Shaping a minibinder against a RelE/ParE family toxin

The target is a type II toxin-antitoxin system RelE/ParE family toxin from Pseudobutyrivibrio: MAYNLIVTDEMDKLLENCVNYILRKLKNEQASSHLLDEVEKIYDEIEDNPGIYPVSDDPFLAALTYHEAVLHGMNYKIIYKYDDETVYILGIYHDLENYVDKIQQLWGSLNGTLQLLTKLNEAKISIKDEGTISADDIEKKLGL

The starting binder is an 88-residue helical minibinder: MSNLSPRERRALLLVFRAGYLRGDEEAAAEAARFGLTLEEVREIVAREVARFRAENGEDLSDEEAFLRFFAALENEVLADYREARKNR

This is the structural model for those sequences.
Amino acid sequence: MAYNLIVTDEMDKLLENCVNYILRKLKNEQASSHLLDEVEKIYDEIEDNPGIYPVSDDPFLAALTYHEAVLHGMNYKIIYKYDDETVYILGIYHDLENYVDKIQQLWGSLNGTLQLLTKLNEAKISIKDEGTISADDIEKKLGL
Amino acid sequence: MSNLSPRERRALLLVFRAGYLRGDEEAAAEAARFGLTLEEVREIVAREVARFRAENGEDLSDEEAFLRFFAALENEVLADYREARKNR
């Protein structure tokens, strides 16, 4: 039984950018046509059986239940997920590399701030009660 | 749930995906489309993940809280897509 297929606005934007790049910068009508053919084919396959393509090998994307459909003969992949009745096409991307670097970048930038906020909560310090302890004092105490 | 507007929820999700799937330069470009710097997005995410953790159990690891926050955020954004489809 076919699923409902929802193509997100981000996917539409990303696909348009890929097509424009191939047509205008690479001047390659054959590659552009092949890209669109592969996208249509993948949409049809996923709409019929969204389990046909694997969950991502990236641990973070896998935890979000993101699936990856690689376009045949091209260095592109479609990222999607689905529930019981609907498939959501999230975007089209070049092959991902250096998963460890990407995880470290995202985690490093967010984890430091999250740990500070967690430590403030553990100290039972209300941000609304600014007269008792300054943010600078808290950062100093936490060694940040 | 948080006080984020639908536009803010979509912005956080798209900036995250751009950064994770393409890189920090692309994340900054995406944030700019929503009138935000990447630093402002990071600050909003940190605040909202801490709130999410407090609401859902403080025994979650930082990584688990972050992942669950983005999964919940995405579900809300996808629900907006489903609702828009019903109104067509």

The site includes a hydrophobic patch around target Phe60, Leu61 and Leu64, a helical stretch from Ile103 to Leu117, strands bearing Ile6, Lys81, Tyr88 and Tyr93, and the acidic Asp9 and Glu10. The binder meets it mainly with helices 1 and 4. All structures and changes in binding described here are computed, not measured. Each variant is compared with the working design, the best one so far.

What does Arg10→Val + Tyr20→Gln + Phe66→Lys do? Binder Arg10 forms a salt bridge with target Asp9. Tyr20 hydrogen-bonds to target Asp58 and lies against Phe60, Leu61, Ile103 and Leu106, while binder Phe66 touches target Phe60 and Leu110. The variant is far less likely to bind, by the model, which cannot place it reliably. Replacing two aromatic rings with polar groups probably suits this greasy surface poorly, though no single substitution can be blamed.

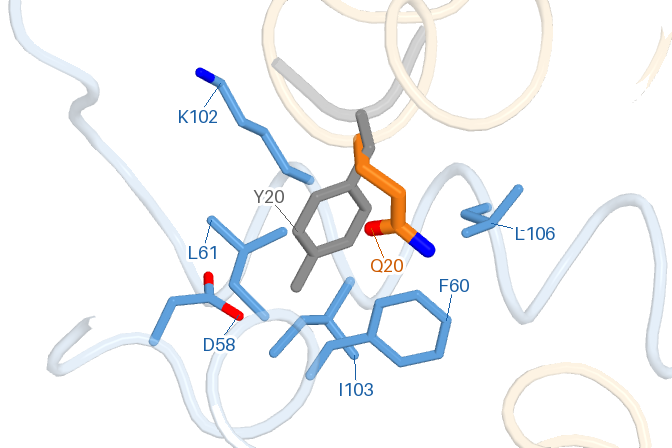
Tyr20→Gln, laid onto the earlier pose, near target Asp58, Phe60, Leu61 and Leu106, with the old side chain gray, the new one orange and target residues blue. These views use one predicted model apiece and draw its polar contacts as dashes; only those that persist from model to model count as bonds in the text.

Does Glu26→Ala matter, when this helix 2 glutamate has no lasting contact with the target? It is expected to help, and joins the working design. The alanine makes no steady contact either. The binder shifts, and its Leu21 loses touch with target Leu61 and Lys102. The contacts do not explain the gain.

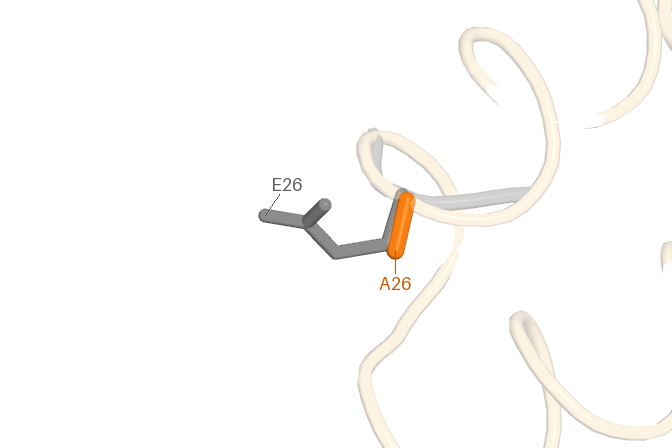
Glu26→Ala, with the old binder laid onto the new pose and no target residue close enough to draw.

What about Phe70→Met in helix 4, where the ring also lacks a steady partner? This is expected to hurt, so Phe70 stays. The methionine only grazes target Leu64. As the pose moves, binder Arg17 and Leu21 gain packing, but Tyr81 loses its hydrogen bond to the backbone of target Asp9. The cost may come from the repositioning.

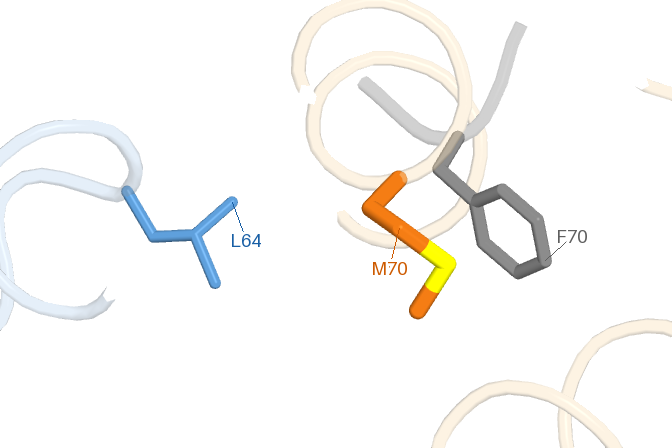
Phe70→Met beside target Leu64.

How does Leu67→Trp fare? This helix 4 leucine rests on target Phe60, Ala63 and Leu64. The model makes binding much less likely. Of those partners tryptophan keeps only Phe60, and the binder shifts, losing contacts with target Leu5 and Ile6. The double ring may be too bulky here.

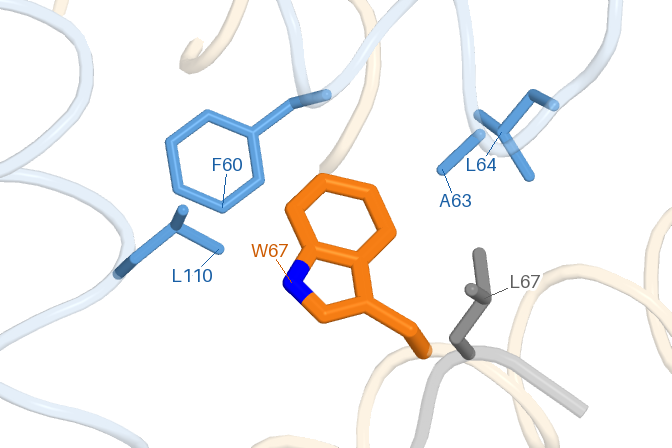
Leu67→Trp near target Phe60, Ala63 and Leu64.

What follows from Val15→Ala + Gly19→Met + Glu74→Asp? The first two residues, in helix 1, have no regular target partner. Binder Glu74 hydrogen-bonds to target Tyr66 and pairs with Lys81. The combination is expected to help, and all three are carried forward. In a shifted pose, binder Met19 reaches target Leu106, and Asp74 keeps the polar links while also touching target Leu64. Extra hydrophobic coverage is a plausible reason, but the credit cannot be divided.

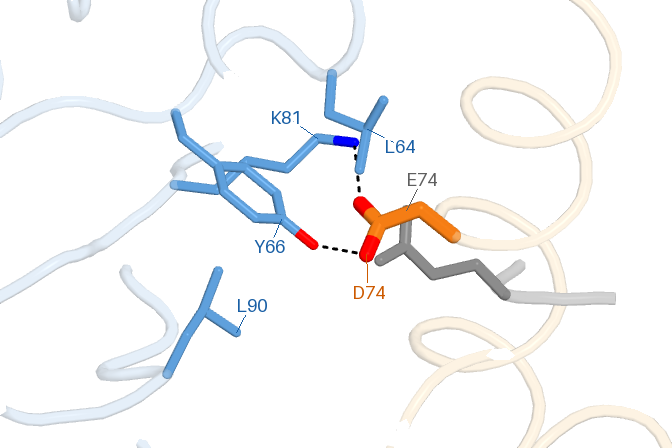
Glu74→Asp among target Leu64, Tyr66 and Lys81.

And Glu30→Val + Phe70→Met + Tyr81→Glu? At this stage binder Glu30 pairs with target Lys13, Phe70 touches target Phe60, and Tyr81 lies on target Ile6 and Thr8 while hydrogen-bonding to the Asp9 backbone. This variant is more likely to bind, by the model, and becomes the working design. Met70 retains the Phe60 contact, but Val30 has no steady partner and Glu81 sits near the like charge of target Asp9. Gains elsewhere may compensate: binder Arg17 hydrogen-bonds to target Tyr93 and the Leu90 backbone, and Arg33 pairs with target Glu10. Since Phe70→Met was unfavorable alone earlier, it is either context-dependent or carried by its companions.

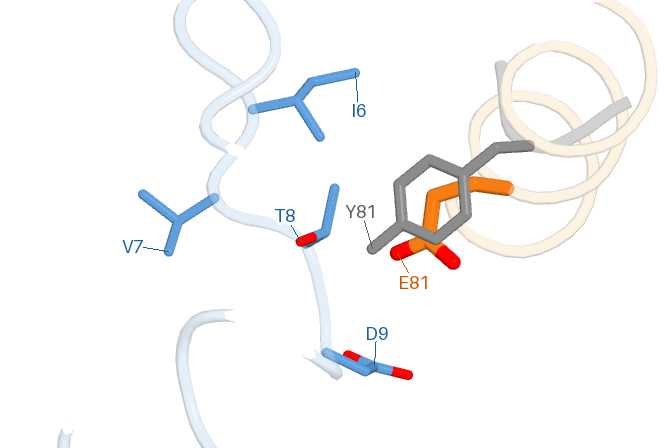
Tyr81→Glu beside target Ile6, Thr8 and Asp9.

What happens with Leu67→Gln, given that the leucine now sits on target Phe60 and Ala63? The substitution is expected to hurt and is dropped. Glutamine merely brushes Phe60, and its polar amide is probably a poor match for that nonpolar surface.

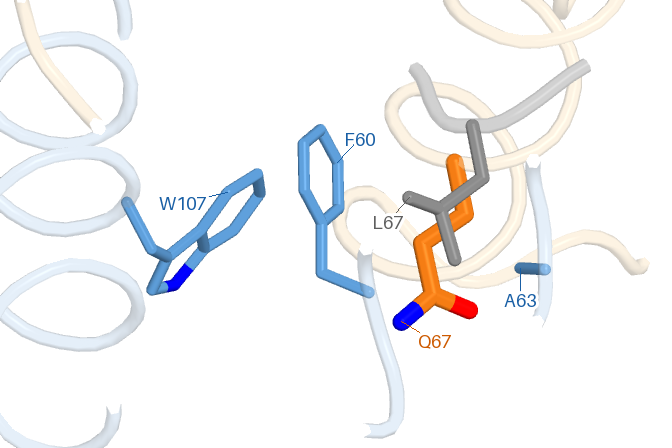
Leu67→Gln near target Phe60, Ala63 and Trp107.

What is the effect of Leu13→Met + Glu63→Gln + Arg85→His? Binder Leu13 skims target Tyr66, and Glu63 leans on target Trp107. Arg85 touches target Ile6, hydrogen-bonds to the Val7 backbone and pairs with Asp9. Predicted binding hardly moves, so the working design stands. Met13 remains marginal, Gln63 keeps Trp107, and His85 keeps only Ile6. The arginine's polar links seem dispensable, at least in this combination.

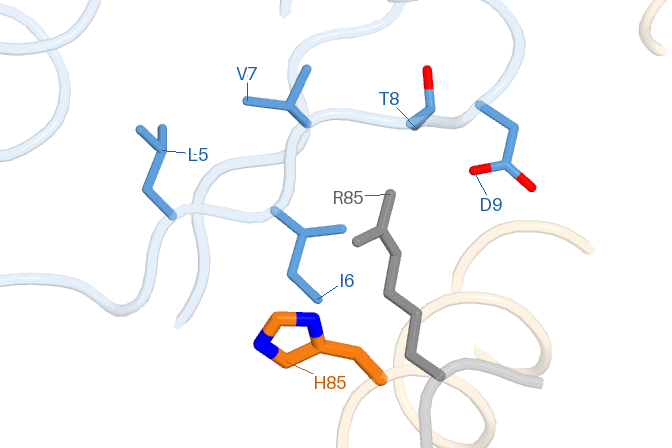
Arg85→His beside target Ile6, Val7 and Asp9.

How about Leu67→Ser, again at the contact with target Phe60 and Ala63? Binding becomes less likely, by the model, and leucine stays. Serine scarcely reaches either partner. Being small and polar, it presumably leaves the patch poorly covered.

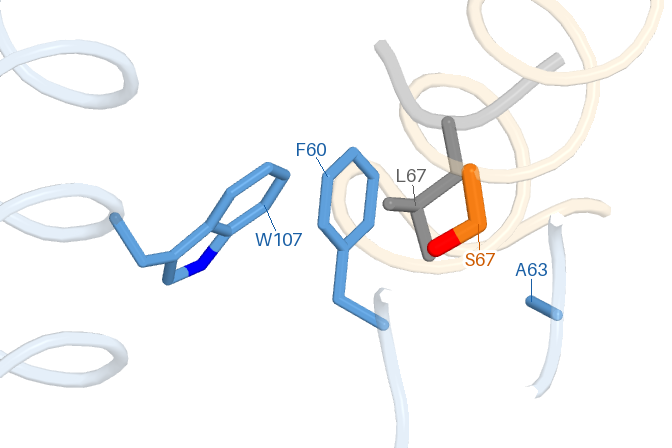
Leu67→Ser near target Phe60, Ala63 and Trp107.

What does Leu21→His + Val49→Tyr + Met70→Tyr bring? Binder Leu21 lies against target Leu61 and Tyr93, Val49 in helix 3 against target Leu114, and Met70 against target Phe60. The set is expected to hurt badly. Each new ring keeps the old partners, and Tyr70 adds target Leu64, so the contacts say little about why. Crowding or the burial of polar groups may be responsible.

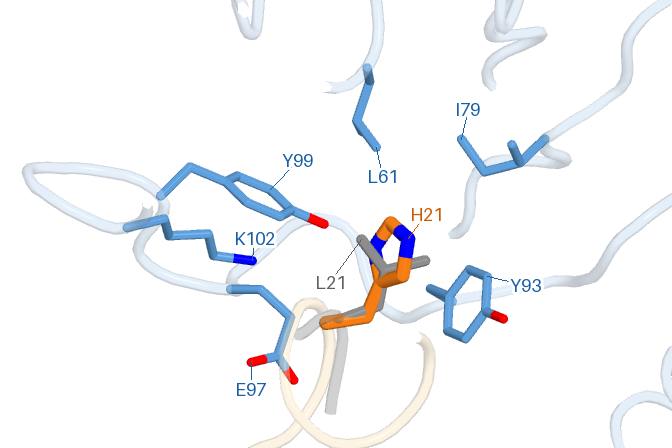
Leu21→His near target Leu61, Tyr93 and Lys102.

How does Leu67→Val compare on target Phe60 and Ala63? It is expected to make little difference and is not adopted. Valine touches both as lightly as serine does, which suggests that nonpolar character matters more here than close packing. Binder Arg17 loses its hold on target Tyr66 and Tyr93, as it does with glutamine and serine, so that loss is unlikely to explain their penalties.

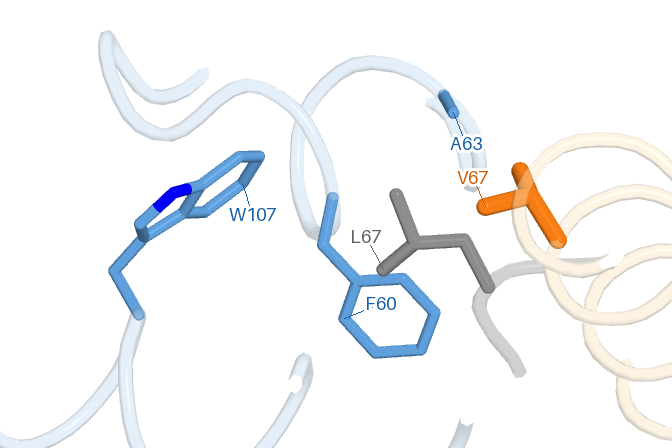
Leu67→Val near target Phe60, Ala63 and Trp107.

What comes of Phe66→Thr, where the binder's ring nestles among target Phe60, Trp107 and Leu110? This is expected to hurt, and phenylalanine remains. Threonine keeps Trp107 and Leu110 but loses Phe60, even as binder Phe16 moves onto that residue. A large hydrophobic ring probably spans this surface better.

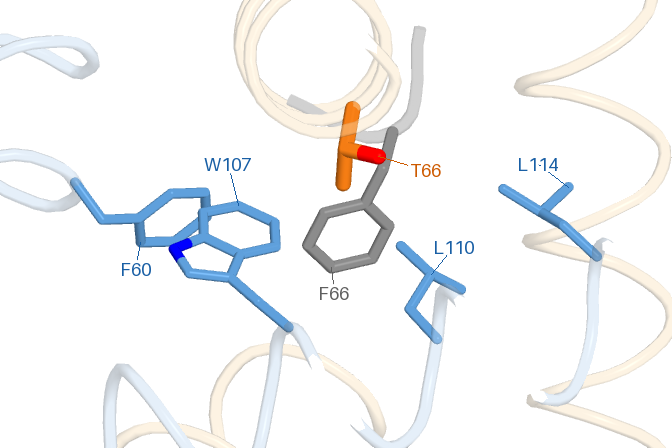
Phe66→Thr among target Phe60, Trp107 and Leu110.

What of Tyr20→Asp + Leu21→Pro + Phe66→Leu? Binder Tyr20 bonds to target Asp58 and covers the surface from Phe60 to Leu106. Leu21 touches target Leu61 and Tyr93, and Phe66 touches target Phe60, Trp107 and Leu110. By the model, binding is far less likely, and no dependable pose emerges. Aspartate could repel target Asp58, proline could disrupt helix 1, and leucine offers less surface than phenylalanine, but these effects cannot be separated.

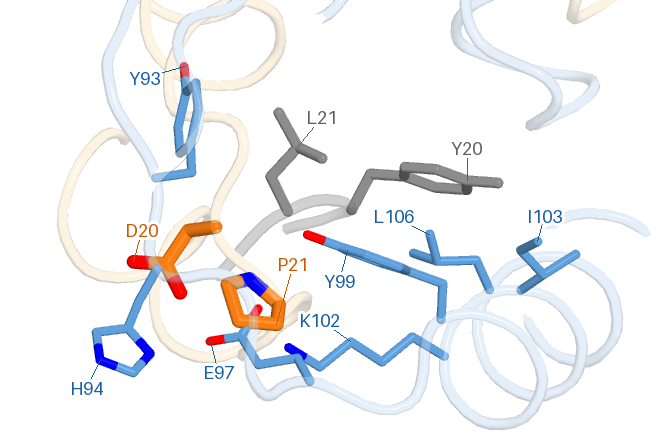
Tyr20→Asp + Leu21→Pro, laid onto the earlier pose, near target Tyr93, Lys102, Ile103 and Leu106.

Does Glu8→Gln change anything, at a helix 1 position with no consistent target contact? The prediction is essentially unchanged, and Glu8 stays. Glutamine finds no partner either. Binder Arg85 and Arg88 lose their salt bridges to target Asp9, again suggesting that these count for little.

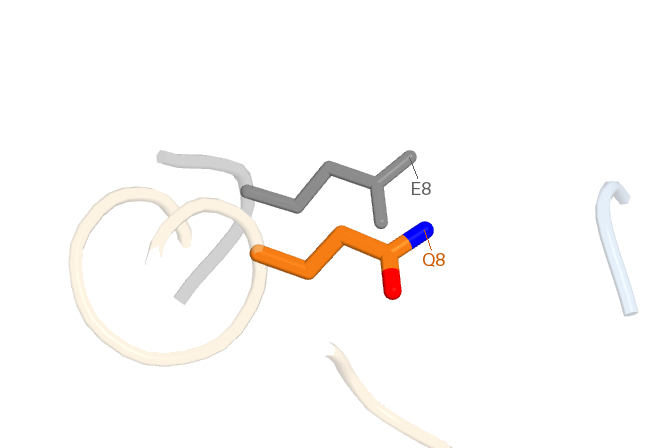
Glu8→Gln, with no target residue close enough to draw.

Where does Leu14→Asn + Phe16→Trp + Glu43→Tyr lead? Binder Leu14 rests on target Glu10, Phe16 rests on target Leu110, and Glu43 in helix 3 has no steady partner. A large drop in binding is predicted. Asn14 keeps Glu10, Trp16 trades Leu110 for target Leu64 and Leu106, and Tyr43 grazes target Thr113 and Leu117. The bigger ring may crowd the interface, or asparagine may weaken helix 1, but neither is tested alone.

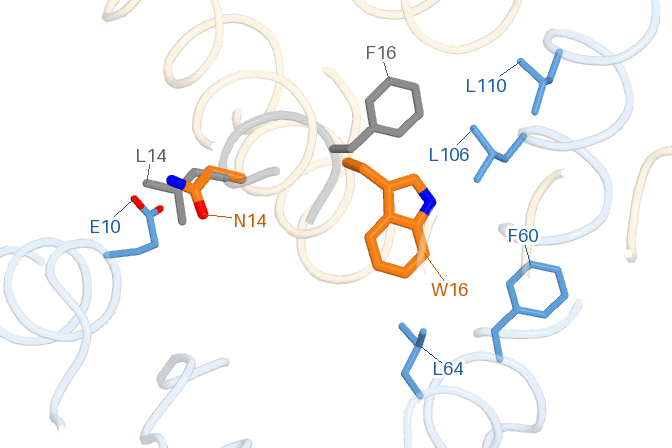
Phe16→Trp + Leu14→Asn near target Glu10, Leu64, Leu106 and Leu110.

What does Leu67→Phe do against target Phe60 and Ala63? The variant is about as likely to bind as before, by the model, so leucine is retained. The ring keeps both partners and adds target Pro59 and Ile103. The position seems to accept a range of nonpolar sizes short of tryptophan, without rewarding extra contact.

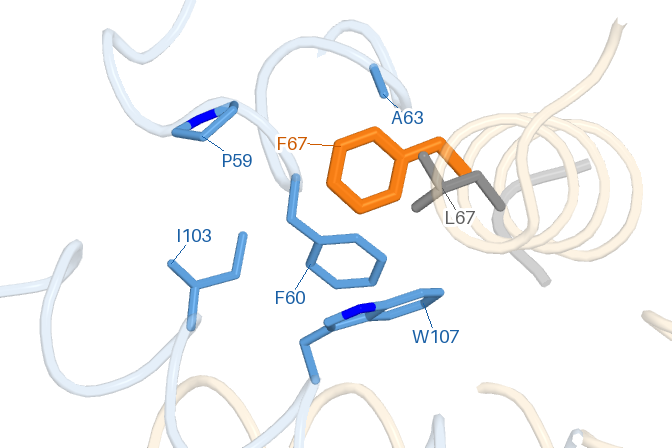
Leu67→Phe among target Pro59, Phe60, Ala63 and Ile103.

How does Ala50→Tyr + Asp62→Leu + Leu78→Phe turn out? Binder Ala50 just reaches target Leu114, Asp62 lies against that same residue, and Leu78 sits on target Lys81 and Tyr88. The trio is expected to hurt and is set aside. Tyr50 hydrogen-bonds to target Asn121, Leu62 keeps Leu114, and Phe78 adds target Leu90. However, binder Leu14 leaves target Glu10, and Arg17 loses hydrogen bonds. Added bulk may disturb the fit, though the contacts give no clear cause.

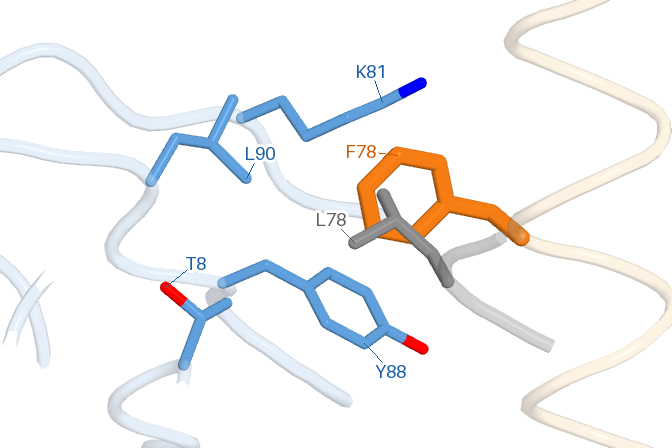
Leu78→Phe near target Lys81, Tyr88 and Leu90.

The best design overall carries Val15→Ala + Gly19→Met + Glu26→Ala + Glu30→Val + Phe70→Met + Glu74→Asp + Tyr81→Glu. It has a confidently modelled interface and is predicted to be far more likely to bind than the start.

Its sequence is: MSNLSPRERRALLLAFRAMYLRGDEAAAAVAARFGLTLEEVREIVAREVARFRAENGEDLSDEEAFLRFMAALDNEVLADEREARKNR

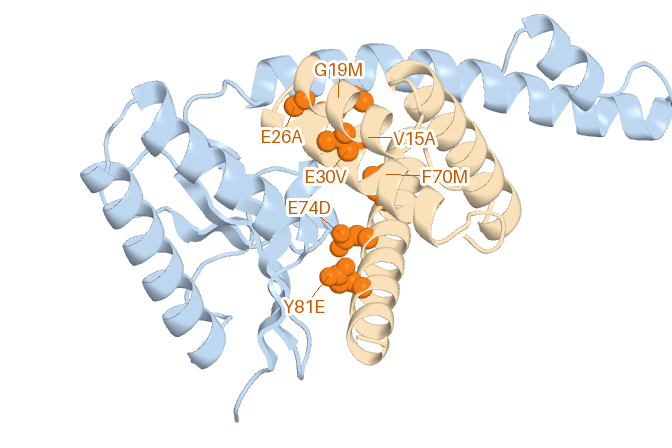
The whole final complex, with the target pale blue, the binder pale orange and side chains that differ from the start as orange spheres.

The predictions favor a binder that covers the hydrophobic surface around target Phe60. The clearest evidence comes from single substitutions: binder position 66 prefers phenylalanine to threonine, and position 67 accepts leucine, valine or phenylalanine. They also favor keeping binder Tyr20, whose ring meets nonpolar residues while its hydroxyl can bond to target Asp58, along with hydrophobic Phe16 and Leu21, although these were changed only in groups.

Around that core, the favored design has an acid at binder position 74 for target Tyr66 and Lys81, Arg17 reaching toward target Tyr93, and modest nonpolar side chains at binder positions 49 and 78. Salt bridges to target Asp9 appear optional. The predictions argue against polar residues at binder positions 20, 66 and 67, tryptophan at 67, and adding several bulky rings at once, since more contact does not reliably improve modelled binding.